Designing a nanobody against a DUF7716 domain-containing protein

A lone arginine, set in a helix, stands out in this site on the target, a DUF7716 domain-containing protein. The rest of the site mixes nonpolar and acidic residues with a tyrosine and a histidine, spread over helices, strands and loops. Every structure and binding effect described here is computed rather than measured.

Target sequence: MQSTLAEVLRTAAVLPWDHALYVSAGAGALTEETPVLVWDVDDVVDDGSDLPAAARALGYEYLIGIQDVRGVVENARAQRPAPTIADLLAALRYYVAHDAFISWR

Starting binder, a 122-residue nanobody: QVQLVESGGGSVQPGESLRLSCQASGRGARLHYMAWYRQAPGKQRELVARISIYLDPDYGDSAWGRFTISRDNTRNTVYLQMTSLNVEDTAVYYCNGELRYRGRGRTSEEYWGRGTQVTVSS

Predicted starting complex, target first:
Amino acid sequence: MQSTLAEVLRTAAVLPWDHALYVSAGAGALTEETPVLVWDVDDVVDDGSDLPAAARALGYEYLIGIQDVRGVVENARAQRPAPTIADLLAALRYYVAHDAFISWR
Amino acid sequence: QVQLVESGGGSVQPGESLRLSCQASGRGARLHYMAWYRQAPGKQRELVARISIYLDPDYGDSAWGRFTISRDNTRNTVYLQMTSLNVEDTAVYYCNGELRYRGRGRTSEEYWGRGTQVTVSS
Repeated sequence: MQSTLAEVLRTAAVLPWDHALYVSAGAGALTEETPVLVWDVDDVVDDGSDLPAAARALGYEYLIGIQDVRGVVENARAQRPAPTIADLLAALRYYVAHDAFISWR
Repeated sequence: QVQLVESGGGSVQPGESLRLSCQASGRGARLHYMAWYRQAPGKQRELVARISIYLDPDYGDSAWGRFTISRDNTRNTVYLQMTSLNVEDTAVYYCNGELRYRGRGRTSEEYWGRGTQVTVSS
């Protein structure tokens, strides 16, 4: 399934827990409009790459698992009751960069 | 193999600025993380700053508001802009890079440069 980071952040709770986000290797800074592939992490080609065929065809690489995206969103909501999509993106970018949840204190 | 080459080190007076550069070359030089560490005499190596391939930085305590990390993915080069330098910033600054393999069964490879000396003295 192809989507955007904004849509994934908006719908994280209903996305399959055993899926992950994949993004272009050349994506640069992540934005709300960054295209993503949402795909089963176990549906990989048998060539040692650990990538889905769809991700390989797009030149995409693994970004983050859906369980971790849900954790990011839940943590953000625990700190701000109605976070914007921009807030959630900042939290996601922080998590990817630091392997830790953002703190807004 | 990936090679990391630092440049931009030197001797400066307190209050002055320096810009360090590190270029990655070789197969796999699109590193997921690039970073600067430093080691002063008699101290342990410490993280100064790290930046992901998605251009999100992370700063260590020593960088607090004085240093800025940036990255040019087209040149596989990371920069550290250091301002308001003081004698406690005297150290060897090391470029570091991490290549992460993605998907199921993650693994990583880590690379280090030889370091560049930064000396701050009056």

Residues are numbered sequentially along each chain, without an antibody numbering scheme. All mutations are in the binder's three recognition loops, CDR1 to CDR3. Each mutant is made from and compared with the template, the best design so far.

Mutant 1. Problem: The starting design has no reliable pose on the target, so its contacts are unknown. Is predicted binding lower or higher after Tyr54Met in CDR2 with Arg100Lys and Gly103Val in CDR3? Solution: Lower, and the starting design remains the template. The mutant also lacks a reliable pose, so no contacts explain the decline.

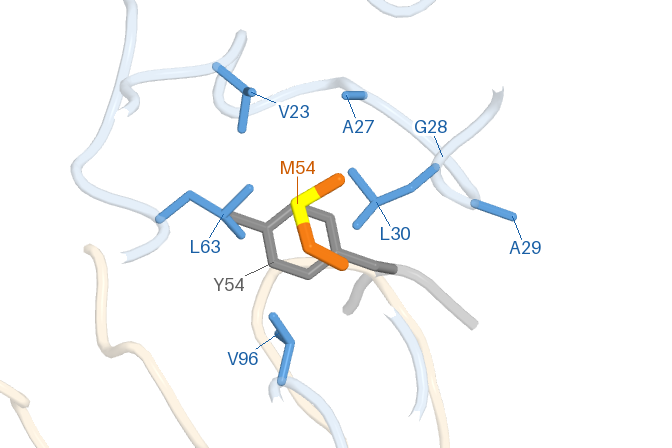
Tyr54Met near target Val23, Leu30, Leu63 and Val96, with the old side chain gray, the new one orange and target residues blue. Throughout, dashed lines are the polar contacts of just the one model drawn; the text follows the consensus of the predictions, so the two can differ.

Mutant 2. Problem: Asp58His replaces a CDR2 aspartate whose contacts are likewise unknown. Which is predicted to bind more tightly, mutant or template? Solution: The template, which stays. Neither can be placed on the target with confidence, leaving the cause open.

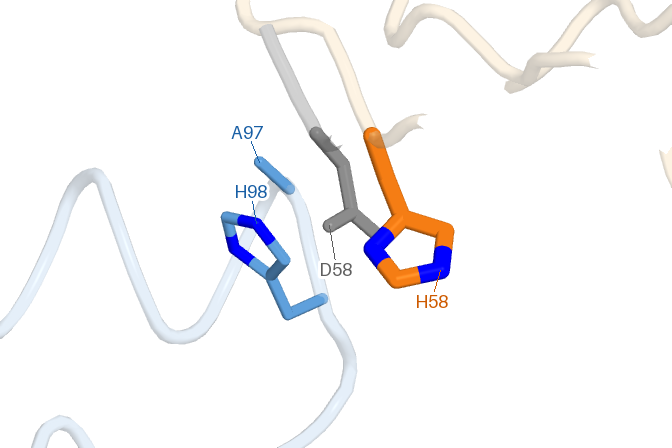
Asp58His with target Ala97 and His98.

Mutant 3. Problem: Arg102 in CDR3 has no assignable partner on the target. Should Arg102Tyr go into the affinity-maturation round? Solution: Yes; it is predicted to boost binding and joins the template. A credible pose emerges, with Tyr102 resting against Tyr62 on a target strand. An aromatic ring may suit that neighbor better than a flexible, charged chain does.

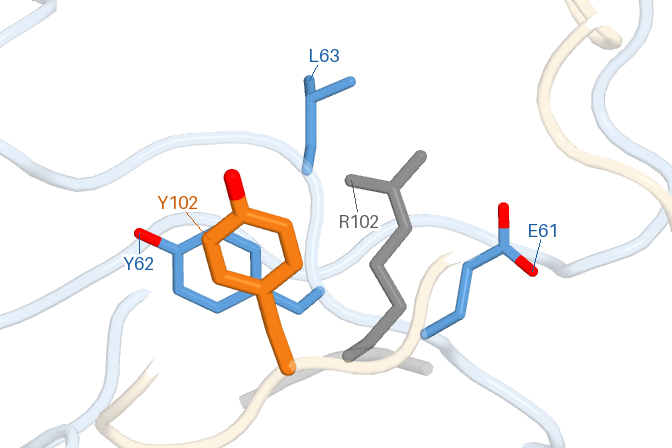
Arg102Tyr with target Glu61, Tyr62 and Leu63.

Mutant 4. Problem: Leu55 in CDR2 lies against Gly28 in a target loop. Would Leu55Gln be a step backward? Solution: Yes, predicted binding worsens sharply, and leucine stays. The pose becomes uncertain. Glycine leaves the target backbone exposed, and a nonpolar leucine probably covers it better than a polar amide.

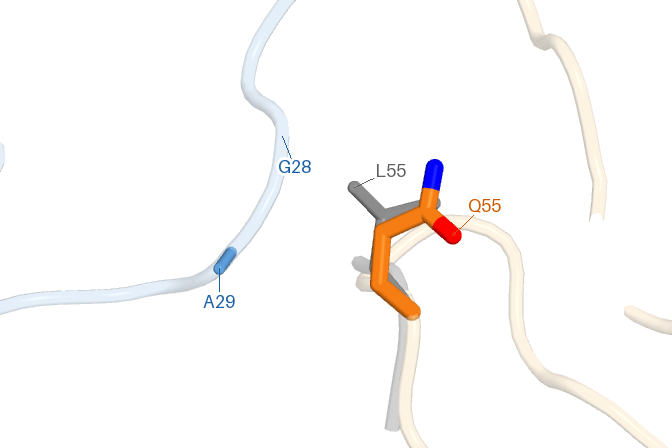
Leu55Gln with target Gly28 and Ala29.

Mutant 5. Problem: Tyr33 in CDR1 hydrogen-bonds to the backbone of target Val96 and touches Ala97 beside it. Asp56 in CDR2 forms a salt bridge with target Arg93, and Gly103 in CDR3 grazes target Asp50 and Tyr62. Is modelled binding lower or higher after Tyr33Trp, Asp56Glu and Gly103Asn? Solution: Lower, so none is kept. No dependable pose remains. All three residues grow, which may crowd the interface, but none can be singled out.

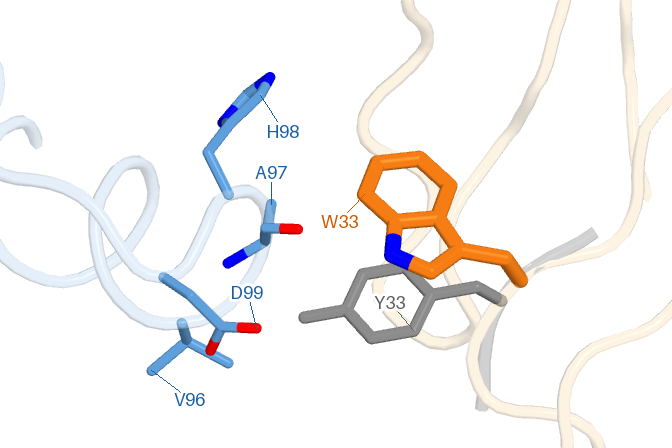
Tyr33Trp with target Val96, Ala97, His98 and Asp99.

Mutant 6. Problem: Asp58 in CDR2 sits against target His98 and hydrogen-bonds to it. Compare Asp58Asn with the template: which binds more tightly? Solution: Neither; the predictions look equivalent, and aspartate stays. Asparagine makes the same contacts, suggesting that the charge is dispensable. Size and shape may matter more, given the earlier result with histidine.

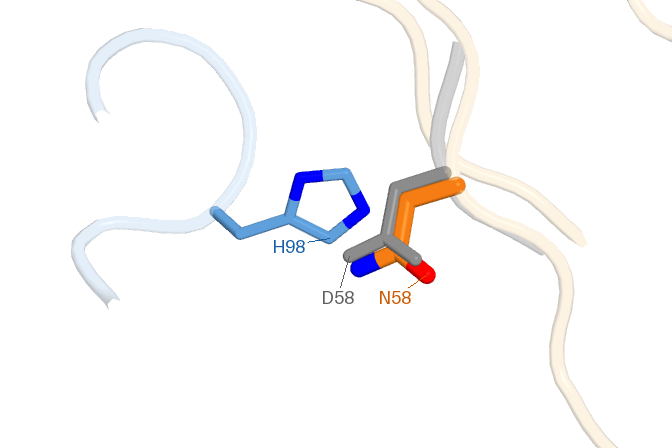
Asp58Asn with target His98.

Mutant 7. Problem: Ser52 in CDR2 makes no consistent contact with the target. Should Ser52Thr be carried forward? Solution: Yes; computed binding improves, and the template takes it. Thr52 meets target Ala97, plausibly through its added methyl group. Nearby, binder His32 takes over from Tyr33 in hydrogen-bonding to the target's Val96 backbone, while binder Tyr33 and Asp58 lose their packing against target Ala97 and His98, respectively.

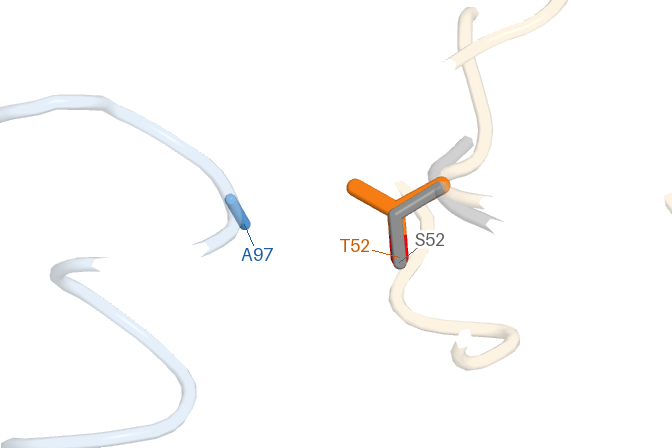
Ser52Thr with target Ala97.

Mutant 8. Problem: Leu55 in CDR2 still covers target Gly28. Would Leu55Gly set the binder back? Solution: Yes, predicted binding falls steeply, and the template stands. The mutant has no trustworthy pose. Since both glutamine and glycine fare badly, this position probably needs nonpolar bulk, though glycine may also loosen the loop.

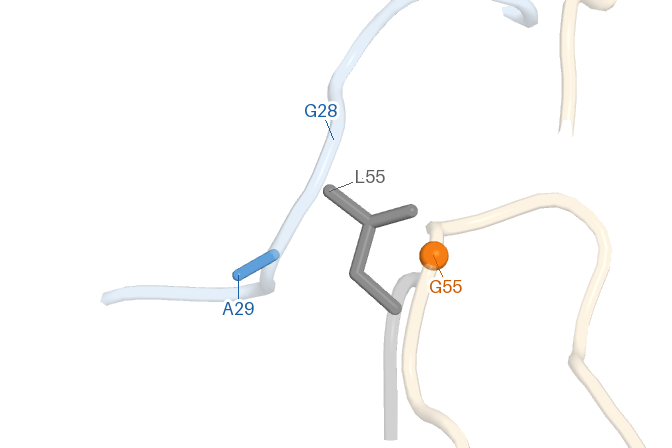
Leu55Gly with target Gly28 and Ala29.

Mutant 9. Problem: Tyr54 in CDR2 nestles among target Val23, Leu30, Leu63 and Val96. Is expected binding lower or higher after Tyr54Ser? Solution: Much lower, so tyrosine stays. The binder can no longer be placed reliably. Those target residues form a hydrophobic pocket that serine is probably too small and polar to fill.

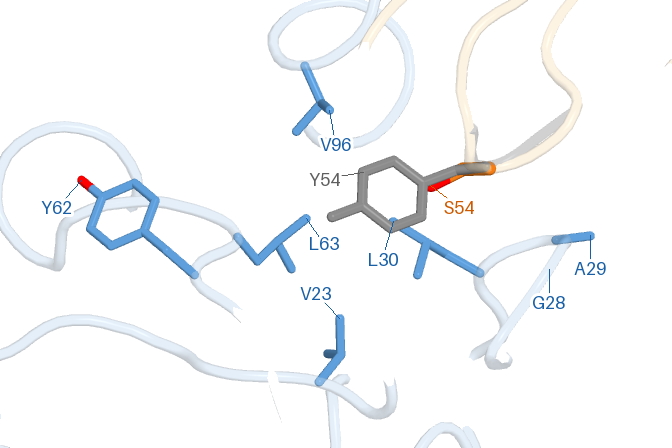
Tyr54Ser, laid onto the earlier design's pose, with target Val23, Leu30, Leu63 and Val96.

Mutant 10. Problem: His32 in CDR1 hydrogen-bonds to the target's Val96 backbone, and Ile53 in CDR2 just brushes target Gly28. Which is predicted to bind more tightly, the template or a mutant with His32Phe and Ile53Lys? Solution: The mutant, which becomes the template. Phe32 lies against target Val96 and Ala97, and Lys53 forms a salt bridge with target Glu61. Binder Tyr54 gains a hydrogen bond to that glutamate, and binder Tyr33 gains one to the target's Ala97 backbone, while binder Arg30 lets go of target Ala25 and Glu61. Better nonpolar packing, a better-placed charge or both could account for the gain.

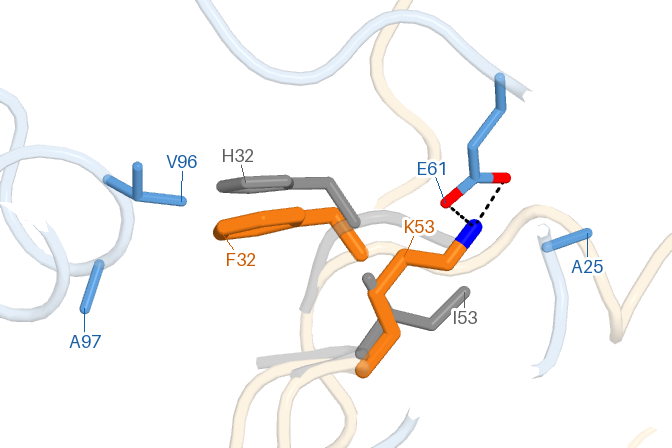
His32Phe and Ile53Lys with target Ala25, Glu61, Val96 and Ala97.

Mutant 11. Problem: Tyr54 in CDR2 now both fills the pocket and bonds to target Glu61, whereas Arg100 in CDR3 only skims target Val96. Do Tyr54Leu and Arg100Thr belong in the affinity-maturation round? Solution: No; they are predicted to undermine binding severely. No convincing pose survives. Loss of the tyrosine ring and hydroxyl is the likelier cause, although Arg100Thr may contribute.

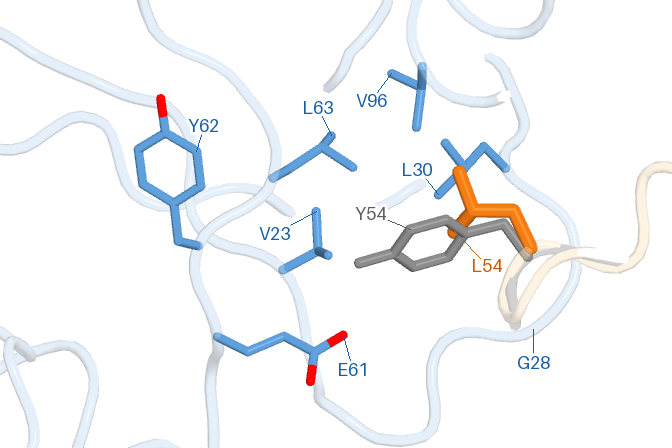
Tyr54Leu, laid onto the earlier design's pose, with target Val23, Leu30, Glu61, Leu63 and Val96.

Mutant 12. Problem: Asp56 in CDR2 presses against target Arg93 and pairs with its charge. Would Asp56Thr be a step backward? Solution: Yes, a large one in predicted binding, and aspartate stays. Thr56 touches target Ala97 instead of Arg93. That small nonpolar contact apparently cannot replace the salt bridge.

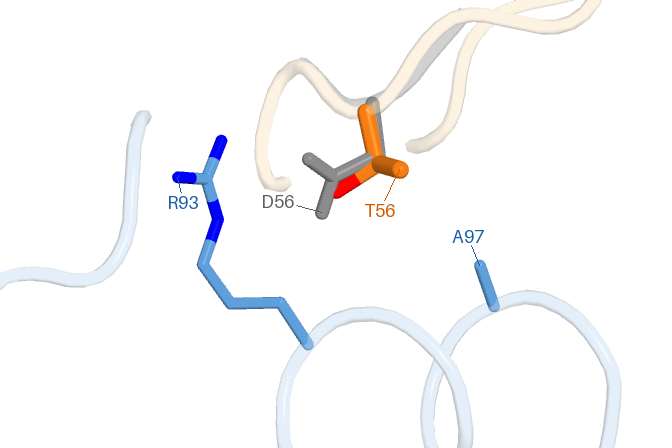
Asp56Thr with target Arg93 and Ala97.

Mutant 13. Problem: Asp56 in CDR2 pairs with target Arg93, and Tyr102 in CDR3 leans on target Tyr62. Is computed binding lower or higher after Asp56Asn and Tyr102Arg? Solution: Far lower, and neither is kept. Asn56 hydrogen-bonds to target Arg93, including its backbone, and lies against it and target Ala97. Arg102 still meets target Tyr62 and forms a salt bridge with target Asp99, but binder Arg106 loses its own bridge there. Neutral hydrogen bonds may be a poor substitute for the Arg93 charge pair, though the lost ring could matter too.

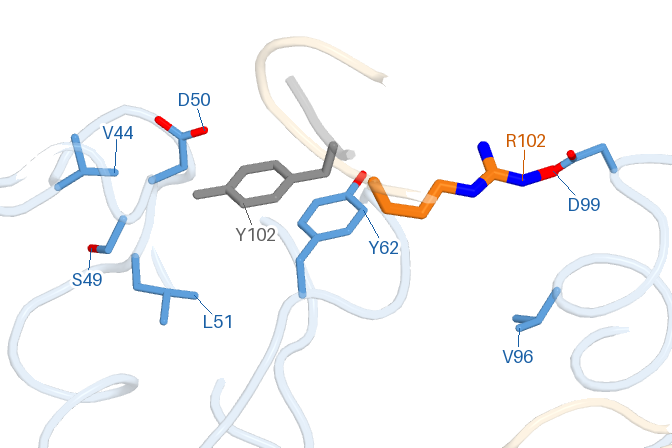
Tyr102Arg with target Asp50, Tyr62, Val96 and Asp99.

Mutant 14. Problem: Phe32 in CDR1 covers target Val96 and Ala97, while Lys53 and Asp56 in CDR2 pair with target Glu61 and Arg93. Compare the template with a mutant carrying Phe32Glu, Lys53Arg and Asp56Thr: which is predicted to bind more tightly? Solution: The template, by a wide margin, so it stays. The mutant's pose is unresolved. Asp56Thr is very damaging alone and may suffice as an explanation, so little follows about the other two.

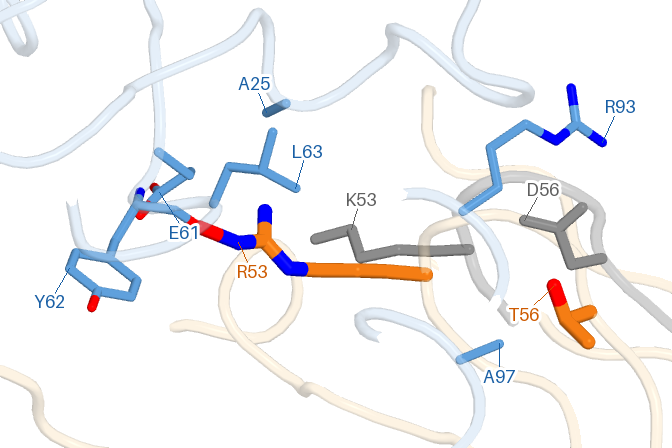
Lys53Arg and Asp56Thr with target Glu61, Arg93 and Ala97.

Mutant 15. Problem: In CDR2, Tyr54 occupies the pocket and bonds to target Glu61, and Asp56 holds target Arg93. Should Tyr54Phe and Asp56Tyr be carried forward? Solution: No; modelled binding weakens greatly. There is no reliable pose to inspect, but the mutations remove both the hydroxyl at position 54 and the charge at 56. Either loss could hurt, and whether phenylalanine alone would serve remains unknown.

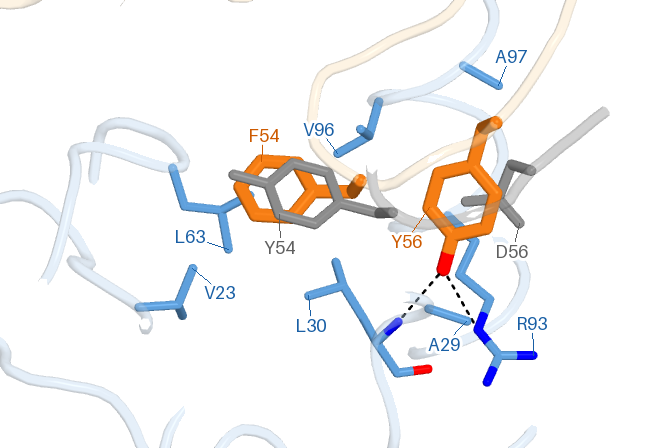
Tyr54Phe and Asp56Tyr with target Val23, Leu30, Leu63, Arg93 and Val96.

Mutant 16. Problem: In CDR1, Arg30 now has no lasting target contact, and Tyr33 hydrogen-bonds to the target's Ala97 backbone. Would Arg30Asn with Tyr33Glu be a step backward? Solution: No, a predicted step forward, and both enter the template. Asn30 hydrogen-bonds to target Glu61. Glu33 only grazes target Ala97, and binder Phe32 loses its contact with that alanine. The new bond may outweigh these losses, but neither mutation is tested alone.

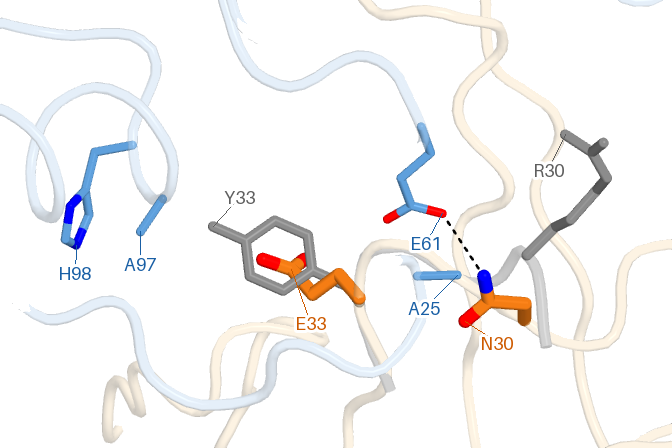
Tyr33Glu and Arg30Asn with target Ala25, Glu61, Ala97 and His98.

Mutant 17. Problem: Lys53 in CDR2 forms a salt bridge with target Glu61. Is predicted binding lower or higher after the reversion Lys53Ile? Solution: Lower, so lysine stays. Ile53 makes only glancing contact with target Ala25 and Gly28, and binder Tyr54 loses its hydrogen bond to target Glu61. A new salt bridge from binder Arg104 to target Asp42 apparently fails to compensate. This single mutation suggests that the lysine helps in its own right.

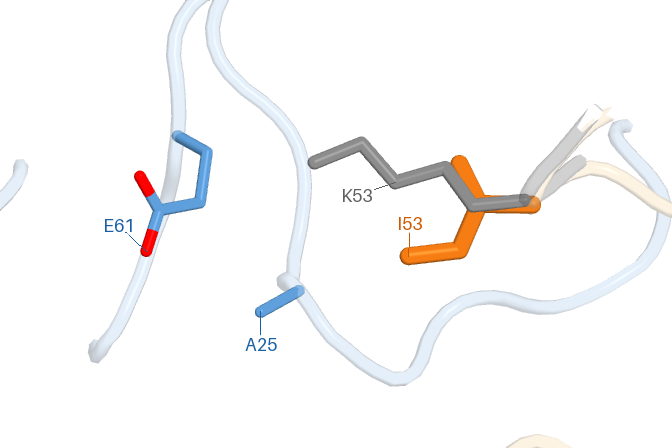
Lys53Ile with target Ala25 and Glu61.

Mutant 18. Problem: Glu33 in CDR1 brushes target Ala97, while Leu99 and Gly105 in CDR3 have no regular target partners. Which is expected to bind more tightly, the template or a mutant with Glu33Ala, Leu99Gln and Gly105His? Solution: The mutant, and all three mutations are kept. None of the new residues makes a persistent target contact, although binder Arg100 gains a hydrogen bond to the target's Val96 backbone. The benefit may be indirect, through loop shape, and cannot be assigned to one mutation.

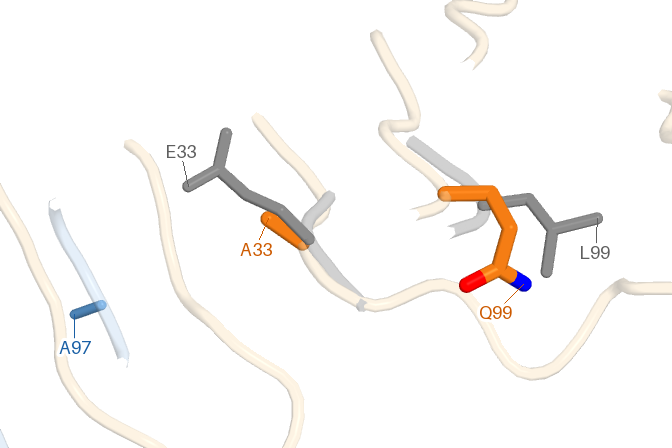
Glu33Ala and Leu99Gln with target Ala97.

Mutant 18 is the best design overall, with a confidently modelled interface and far better predicted binding than the start. It carries Arg30Asn, His32Phe, Tyr33Ala, Ser52Thr, Ile53Lys, Leu99Gln, Arg102Tyr and Gly105His.

Final sequence: QVQLVESGGGSVQPGESLRLSCQASGRGANLFAMAWYRQAPGKQRELVARITKYLDPDYGDSAWGRFTISRDNTRNTVYLQMTSLNVEDTAVYYCNGEQRYYGRHRTSEEYWGRGTQVTVSS

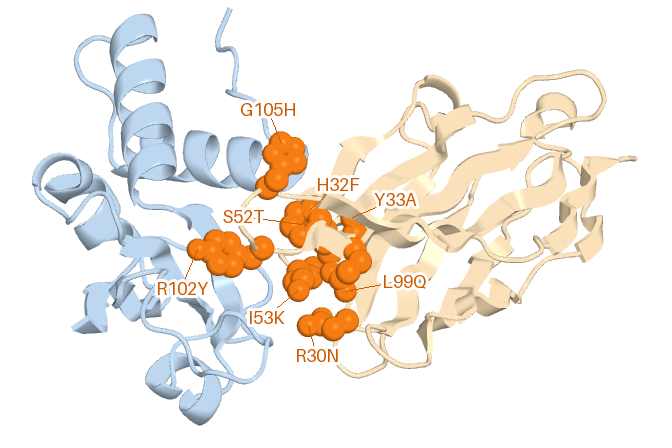
The whole final complex, with the target pale blue, the binder pale orange and side chains that differ from the start as orange spheres.

The predictions favor an interface carried by CDR2. They call for tyrosine at binder position 54, filling the pocket of target Val23, Leu30, Leu63 and Val96, and leucine at 55, covering target Gly28 and Ala29. Complementary charges flank this nonpolar core: lysine at 53 for target Glu61 and aspartate at 56 for target Arg93. Threonine at 52 suits target Ala97, and either aspartate or asparagine at 58 serves target His98.

Outside CDR2, the predictions favor tyrosine at binder position 102, against target Tyr62. Binder Phe32 rests on target Val96, though its benefit is never isolated. Binder Arg50 and Arg100 bond to the target backbone at Ala97 and Val96, and binder Arg106 pairs with target Asp99, but their individual worth is also untested. Binder position 33 appears able to do without a large side chain.

The changes to avoid, according to the predictions, are shrinking the binder's Tyr54, making Leu55 polar or tiny, and removing the charge from Lys53 or Asp56, even when the replacement finds new contacts of its own.